The target is a YCII-related domain-containing protein from Cohnella: MADFIVELPVLDASKAEKHLKAHIEFLDRLRESGVVLANGRFADGSGGLVIYRGESRESVQELVERDPFVANGVRSYIIREWLAKWGAGPSAARDLSGH

The starting antibody Fv, with each chain numbered sequentially: VH: DVQLQESGPSLVKPSQTLSLTCSVTGDSITNSLWSWIRKFPGNRLEYMGYVFGNGRTFYNPSLKSRISITRDTSKNQYYLDLNSVTTEDTATYYCANMNVQYWGQGTLVTVSA VL: DIVLTQSPATLSVTPGNSVSLSCRASQSIEDFLHWYQQKSHESPRLLIKAASVRNSGIPSRFSGSGSGTDFTLSINSVETEDFGMYFCQQYWSLPRTFGGGTKLEIK

The predicted pose of the binder on its target:
């Protein structure tokens, strides 16, 4: 298992409202399963960031392409493998993360 | 750092296909989206389209079926083909990354008889 | 397509003075606007992203403001290296579109 930083830069924000609910539900399900460790929007409005845990880049890319924002051209993606060192802060309250 | 460089012919005859290559160094093209942009005489810029590293594309409707953007992941290159060119396609052609943050140096392509 | 109208087309300034460049969108684009500088014989350089966020390495004399339809690029105390073309670009919708540019030139 490896960790991946996935940036989701804005492609076509005019489509966001239509797909937002499905995008949120997609990420909620993956957070519940532990496949997504964290996600959020950048404060400057340039897009979002999602932290994936997966077997390979290819397996993470397949999941990312199923994100409703990616599949429908609202956002694009940039995938980088990340050799993370996890701190003890707020994420220490999660029963599956950073141990 | 990411670097992009355009290459191809500087002169193309009307009705022919304009074909350009963008060579990318410093990152893999499979992870992201890559664009073509052109600047006409008189400083008008036009976003032409993009290709994802997985091959998915967007083309500006103004170019309709004349444009094709493809990639070769083994060479870390992506390509522009513009069919049936006219003198109105004379421009400086740039390749650029997803956020249009990194630009190539540009290549002037003249379409004339 | 979203039209971006830049004004003025040309702006003449003495180095040391401050200027403001305008970009107006044909519909609301929120803050999904970039500003670029292009000097002669160079490729464009991203100055400001998301209407107001300076790109890495951009001098603090450049600032951006506005949202919706009206946007401003401000250059405080213009330096000789700042002369050239300035373009706004929207990324609210596809196709991405650019303004017609403002030429900043020495008075």
């Amino acid at each position: 298992m490896a960790d991946f930083i996935v940036e989701l830069p804005v492609l076509d924000a005019s489509k966001a409202e239509k797909h937002l609910k499905a995008h949120i539900e997609f990420l909620d399900r993956l957070r519940e399963s532990g496949v997504v460790l964290a996600n959020g929007r950048f404060a400057d409005g340039s897009g979002g960031l999602v932290i994936y845990r997966g077997e390979s880049r290819e397996s993470v890319q397949e999941l990312v392409e199923r994100d409703p924002f990616v599949a429908n051209g609202v956002r694009s993606y940039i995938i980088r493998e990340w050799l993370a060192k996890w701190g003890a802060g707020p994420s220490a309250a999660r029963d599956l993360s950073g141990h | 750092d990411v670097q992009l460089q355009e290459s191809g012919p500087s002169l193309v005859k009307p009705s022919q296909t304009l074909s350009l290559t963008c060579s990318v160094t410093g990152d893999s093209i499979t992870n992201s989206l890559w664009s073509w942009i052109r600047k006409f005489p008189g400083n008008r810029l036009e976003y032409m389209g993009y290709v994802f590293g997985n091959g998915r594309t967007f083309y500006n409707p103004s170019l309709k079926s004349r444009i094709s953007i493809t990639r070769d992941t083994s060479k870390n290159q992506y390509y522009l083909d513009l069919n049936s060119v006219t003198t109105e396609d004379t421009a400086t052609y740039y390749c650029a990354n997803m956020n249009v943050q990194y630009w190539g140096q540009g290549t002037l392509v003249t379409v004339s008889a | 397509d979203i039209v971006l109208t830049q004004s003025p087309a040309t702006l003449s300034v003495t180095p040391g003075n401050s200027v403001s460049l305008s970009c107006r969108a044909s519909q609301s684009i929120e803050d999904f606007l970039h500003w670029y500088q292009q000097k002669s014989h160079e490729s464009p350089r991203l100055l400001i992203k998301a209407a107001s966020v300076r790109n890495s390495g951009i001098p603090s004399r450049f600032s951006g403001s506005g949202s919706g339809t009206d946007f401003t690029l401000s250059i405080n105390s213009v330096e000789t290296e700042d002369f050239g073309m300035y373009f706004c670009q929207q990324y609210w919708s596809l196709p991405r579109t650019f303004g017609g540019g403002t030429k900043l030139e020495i008075k």

All structures and effects described here are computed predictions, untested by experiment.

The first mutant changes light serine 93 to tyrosine, and predicted binding is severely impaired. The serine, in CDR-L3, only brushes target Asp12 and Ser14. A bulky ring may not suit this spot, but no reliable pose emerges to show why.

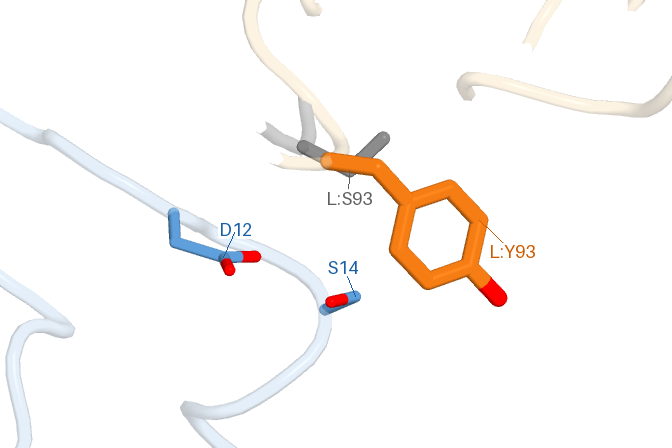
Light serine 93 to tyrosine near target Asp12 and Ser14, with the old side chain gray, the new one orange and target residues blue. Here and below, any dashes link polar atoms that lie close in one sampled model; the text follows the consensus of the predictions, so the two can differ.

For light lysine 49 to arginine plus light tryptophan 92 to leucine, modelled affinity is badly compromised. Light Lys49, in the framework, grazes target Asp44, whereas light Trp92 in CDR-L3 rests against target Ala13 and Ser14 and forms backbone hydrogen bonds with both. Losing the ring is a plausible cause, but the mutant cannot be placed with confidence and neither change is isolated.

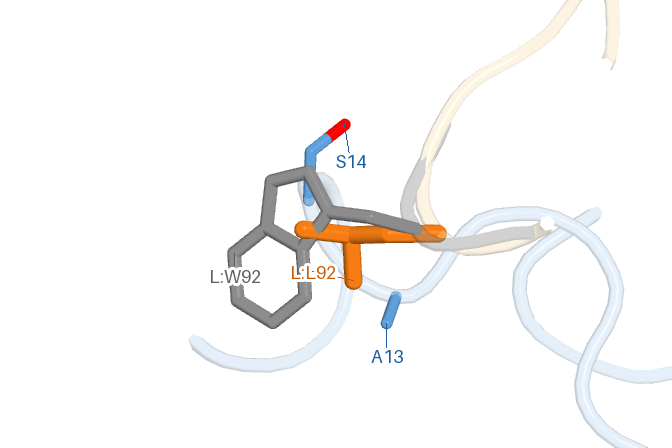
Light tryptophan 92 to leucine, overlaid on the earlier pose beside target Ala13 and Ser14.

After light valine 53 is changed to tyrosine, binding is predicted to improve. In CDR-L2, the valine hardly reaches target Asp44. The longer tyrosine lies against target Ala43 and Asp44 and hydrogen-bonds to the Ala43 backbone, so its reach probably helps. Heavy Asn31 and Ser32 also gain contact with target Ile78. This mutant becomes the parent sequence, on which further changes are made.

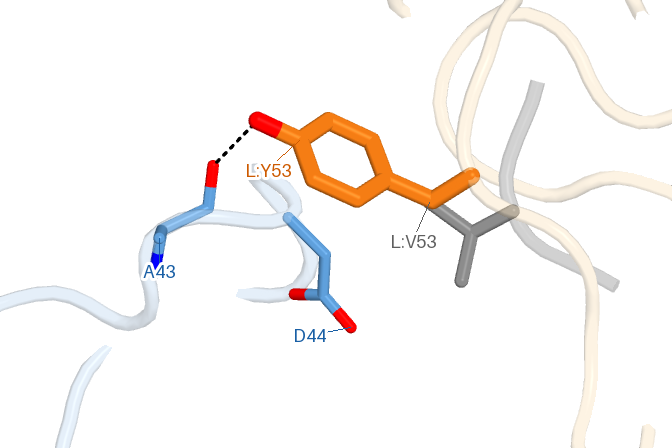
Light valine 53 to tyrosine, with target Ala43 and Asp44.

With heavy asparagine 99 changed to glutamate, computed affinity rises. This CDR-H3 residue keeps its contact with target Pro9 and adds a hydrogen bond to target Ser76, plausibly because the longer side chain brings an acceptor within range. The change joins the parent sequence.

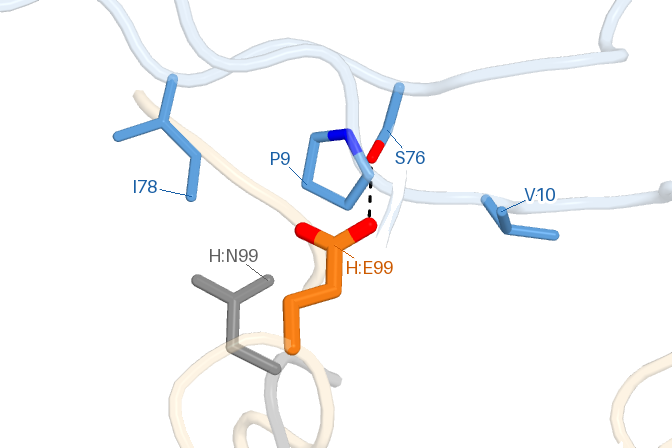
Heavy asparagine 99 to glutamate, with target Pro9, Val10, Ser76 and Ile78.

The next mutant changes heavy tyrosine 50 to phenylalanine, heavy glutamate 99 to tryptophan and light lysine 49 to asparagine. A large predicted loss of binding follows. In the parent sequence, heavy Tyr50 contacts target Leu11, heavy Glu99 bonds to target Ser76, and light Lys49 now forms a salt bridge with target Asp44. Removing those polar partners may be costly, though there is no dependable pose to check.

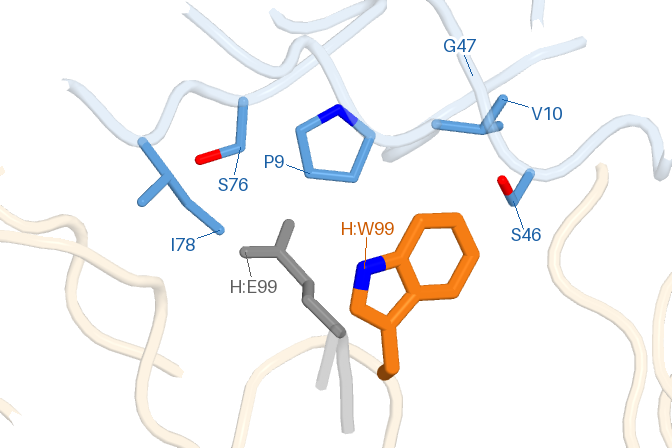
Heavy glutamate 99 to tryptophan, among target residues including Pro9 and Ser76.

Expected affinity is improved for heavy phenylalanine 52 to methionine, heavy arginine 56 to lysine and light arginine 96 to tyrosine together. In CDR-H2, the methionine preserves packing against target Ser76 and Tyr77, while the lysine trades a hydrogen bond to the target Val70 backbone for a faint contact with target Ala71. In CDR-L3, light Tyr96 bonds to the backbone of target Leu11, where the arginine only skimmed target Val10. That bond may contribute, but the credit belongs to the set, and all three are carried forward.

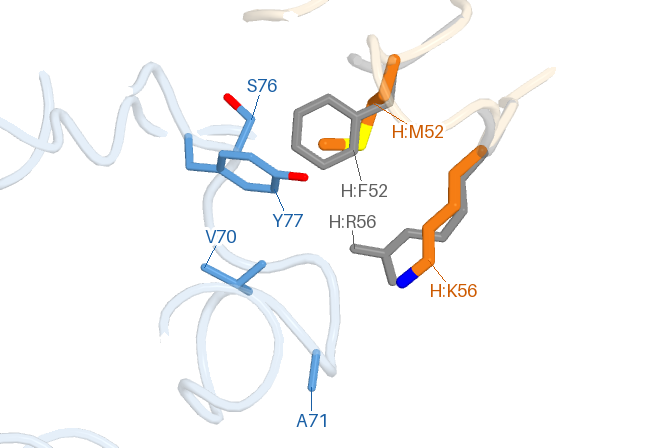
Heavy phenylalanine 52 to methionine and arginine 56 to lysine, with target Val70, Ala71, Ser76 and Tyr77.

After heavy asparagine 31 to methionine, light lysine 49 to leucine and light alanine 50 to aspartate, predicted binding is greatly reduced. Heavy Asn31 in CDR-H1 hydrogen-bonds to target Arg57 and the Ile79 backbone while nestling against Ile78 and Ile79. The changes remove that amide, delete the salt bridge to target Asp44 and put a negative charge near that acid. Any of these could explain why no trustworthy pose is found.

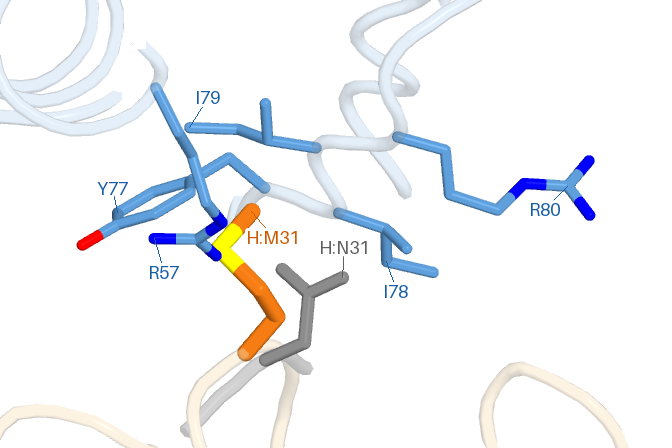
Heavy asparagine 31 to methionine, overlaid on the earlier pose near target Arg57, Ile78 and Ile79.

With heavy leucine 33 to valine and light phenylalanine 32 to tyrosine, modelled affinity rises. The CDR-H1 valine still meets target Leu11, and the CDR-L1 ring still covers target Val10 and Ala13, while light Leu94 loses its packing against target Leu11. These contacts do not explain the gain. Both changes enter the parent sequence.

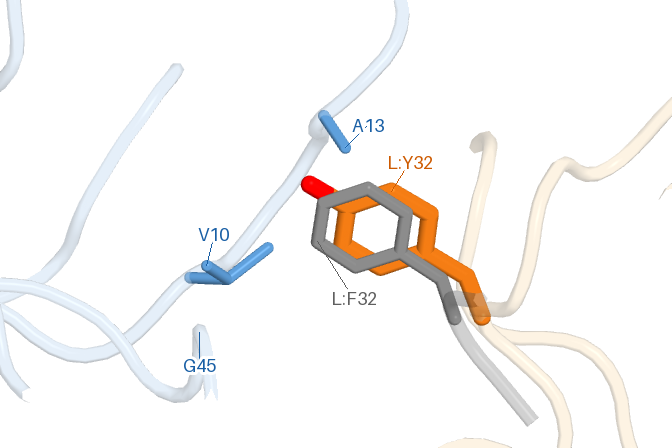
Light phenylalanine 32 to tyrosine, with target Val10, Ala13 and Gly45.

Changing heavy asparagine 31 to tyrosine impairs predicted binding. The ring leans on target Arg57 and Tyr77, but the asparagine's hydrogen bonds and its contacts with target Ile78 and Ile79 disappear. The new packing seems a poor substitute.

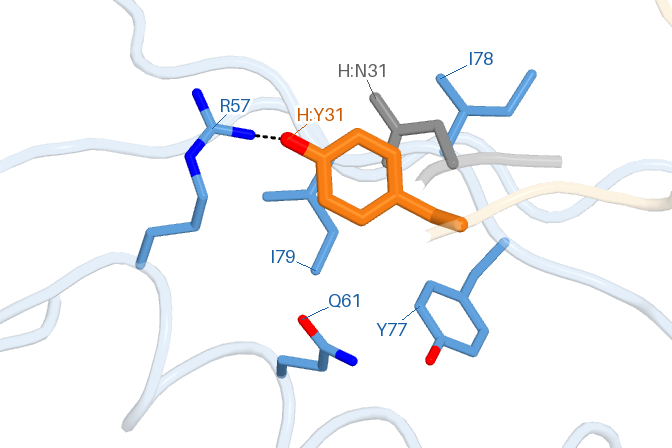
Heavy asparagine 31 to tyrosine, near target Arg57, Tyr77, Ile78 and Ile79.

For light tryptophan 92 to histidine plus light serine 93 to tyrosine, computed affinity is severely compromised. The histidine retains the backbone bonds and packing with target Ala13 and Ser14, and the tyrosine also contacts Ser14, so nothing obvious is missing. Light Tyr93 is a suspect because it did badly alone, although the smaller ring at light 92 may also matter.

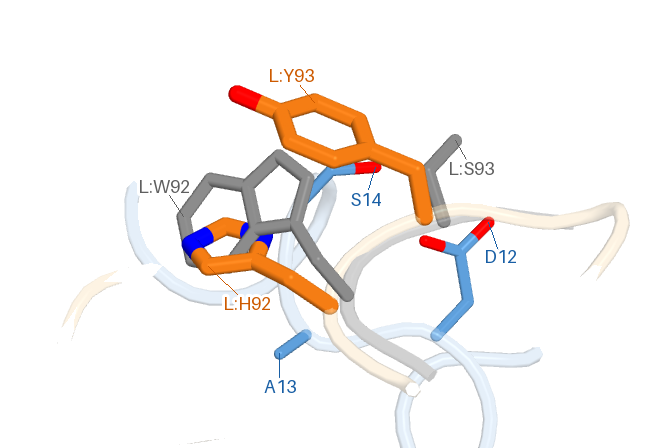
Light tryptophan 92 to histidine and serine 93 to tyrosine, with target Asp12, Ala13 and Ser14.

After heavy asparagine 31 to tryptophan, light alanine 50 to arginine and light serine 93 to histidine, binding is expected to be far weaker. The arginine hydrogen-bonds to the target Gly45 backbone, and the histidine to target Asp12 and Ser14. The tryptophan touches target Arg57 and Ile78 without the asparagine's hydrogen bonds, and heavy Ser32 loses contact with that isoleucine. The added bonds apparently fail to offset the cost of these larger side chains.

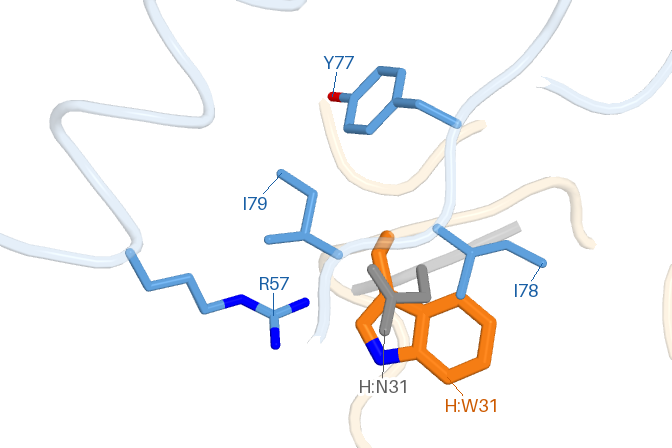
Heavy asparagine 31 to tryptophan, with target Arg57, Tyr77, Ile78 and Ile79.

With heavy asparagine 31 changed to glutamate, predicted affinity falls. The glutamate forms a salt bridge with target Arg57 and keeps both the packing against target Ile78 and Ile79 and the backbone bond. Light Lys49 and Tyr53 even gain contacts with target Asp44 and Ala43, respectively. The contacts leave the loss unexplained; one possibility is the cost of stripping water from a charged group.

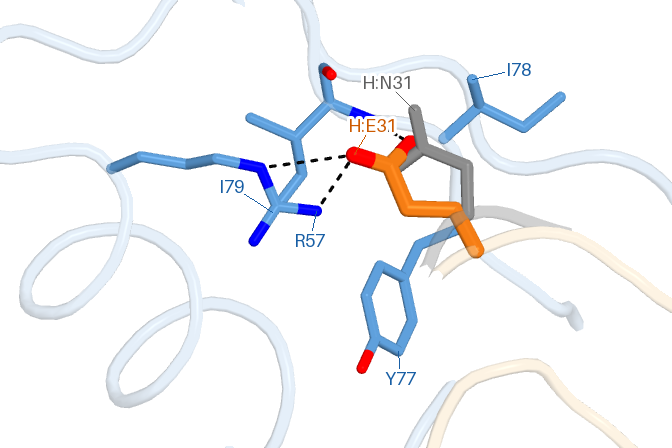
Heavy asparagine 31 to glutamate, with target Arg57, Tyr77, Ile78 and Ile79.

Changing light serine 93 to threonine has about no net effect on modelled binding. The threonine turns marginal contacts with target Asp12 and Ser14 into hydrogen bonds, which may merely replace bonds to water. A small hydroxyl side chain appears tolerated, and the parent sequence keeps serine.

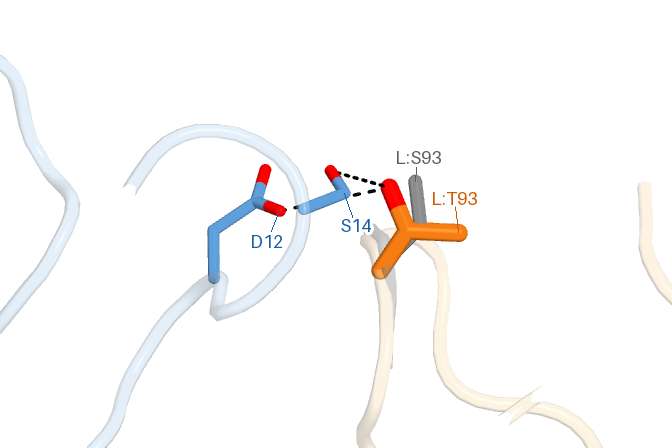
Light serine 93 to threonine, with target Asp12 and Ser14.

Predicted affinity for light leucine 94 to arginine is much poorer. The CDR-L3 leucine sits at the fringe of target Leu11 and Asp12. The arginine makes a salt bridge with Asp12 but also approaches target Lys15. Repulsion there, or loss of the leucine itself, may outweigh both the bridge and the packing gained by light Tyr53 and Tyr96.

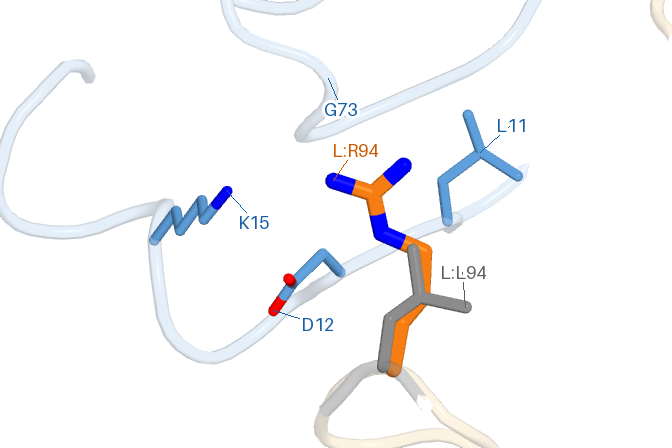
Light leucine 94 to arginine, near target Leu11, Asp12 and Lys15.

After heavy asparagine 31 is changed to isoleucine, computed binding is reduced. The isoleucine contacts target Arg57, Tyr77, Ile78 and Ile79, but the hydrogen bonds vanish and heavy Ser32 loses its contact with target Ile78. Since glutamate kept the backbone bond and still fell short, the preference may be for asparagine's combination of compact shape, polarity and neutrality.

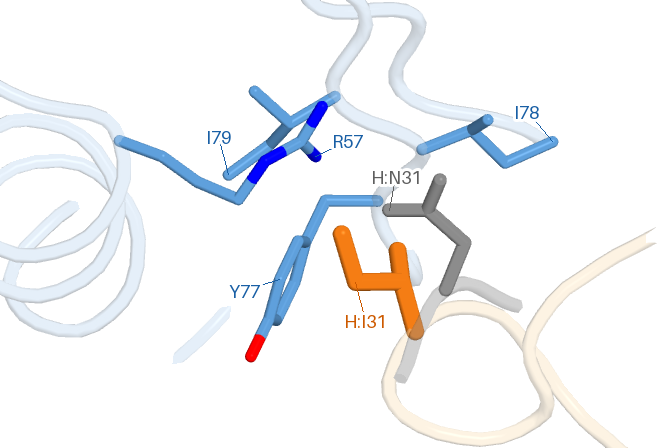
Heavy asparagine 31 to isoleucine, with target Arg57, Tyr77, Ile78 and Ile79.

With light tyrosine 32 back to phenylalanine and light leucine 94 to isoleucine, expected affinity falls. The ring still meets target Val10 and Ala13, and the isoleucine sits more closely against target Leu11 and Asp12. The contacts offer no clear cause, and the missing hydroxyl cannot be separated from the altered branching.

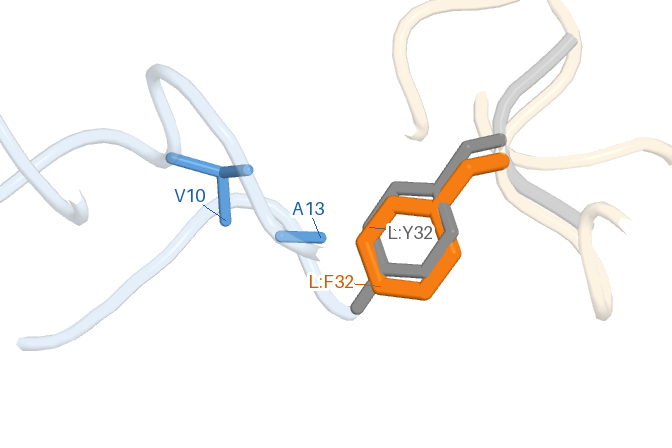
Light tyrosine 32 to phenylalanine, with target Val10 and Ala13.

Another mutant changes heavy asparagine 31 to serine, heavy glutamate 99 to isoleucine and light tyrosine 96 to glycine. Predicted binding suffers greatly. The serine contacts only target Tyr77, the isoleucine keeps target Pro9 but loses the bond to Ser76, and the glycine makes no lasting contact. Losing hydrogen bonds in three loops at once is the likely reason.

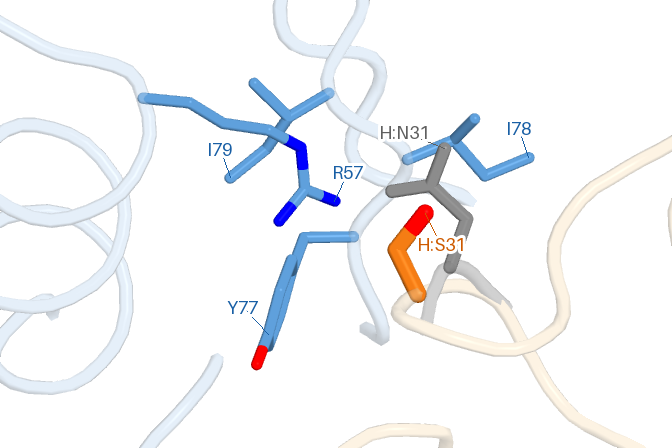
Heavy asparagine 31 to serine, with target Arg57, Tyr77, Ile78 and Ile79.

For light leucine 94 to asparagine, modelled affinity is sharply lower. The asparagine bonds to the target Leu11 backbone and light Ser93 gains a bond to target Ser14, but heavy Asn54 loses its bond to target Glu65. Together with the arginine result, this suggests that polar replacements for light Leu94 cost more than their local bonds return.

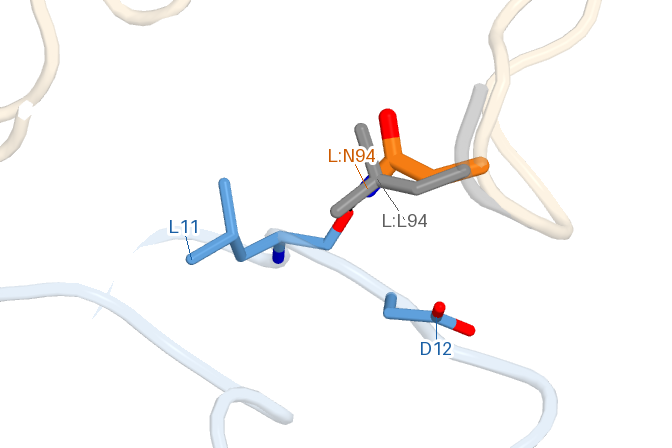
Light leucine 94 to asparagine, with target Leu11 and Asp12.

The best design carries heavy Val33, Met52, Lys56 and Glu99 with light Tyr32, Tyr53 and Tyr96, and is predicted to bind far better than the start: VH: DVQLQESGPSLVKPSQTLSLTCSVTGDSITNSVWSWIRKFPGNRLEYMGYVMGNGKTFYNPSLKSRISITRDTSKNQYYLDLNSVTTEDTATYYCANMEVQYWGQGTLVTVSA VL: DIVLTQSPATLSVTPGNSVSLSCRASQSIEDYLHWYQQKSHESPRLLIKAASYRNSGIPSRFSGSGSGTDFTLSINSVETEDFGMYFCQQYWSLPYTFGGGTKLEIK

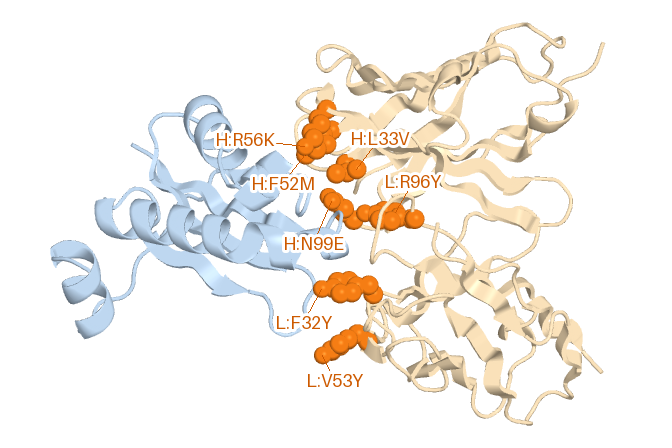
The final complex, with the target pale blue, the binder pale orange and side chains that differ from the start as orange spheres.

Against this target, the predictions favor hydrophobic and aromatic cover for the stretch from Val10 to Ser14. Heavy Val33 and Tyr50 meet target Leu11, light Tyr32 covers target Val10 and Ala13, and light Trp92 lies along target Ala13 and Ser14 with backbone hydrogen bonds. Tyrosines also serve at light 96, bonding to the target Leu11 backbone, and at light 53, reaching target Asp44.

The heavy chain supplies most of the remaining favored contacts: a compact neutral amide at 31 for target Arg57 and Ile79, the Ser32 backbone for target Tyr77, Asn54 for target Glu65, and glutamate at 99 for target Ser76. Heavy Met52 rests against target Ser76 and Tyr77, and in the final model heavy Lys56 bonds to the target Ala71 backbone.

The predictions argue against replacing heavy Asn31, putting a ring at light 93 or making light 94 polar, even when a new hydrogen bond or salt bridge appears. They also lean toward keeping light Lys49 and Trp92, although that evidence comes only from combined changes.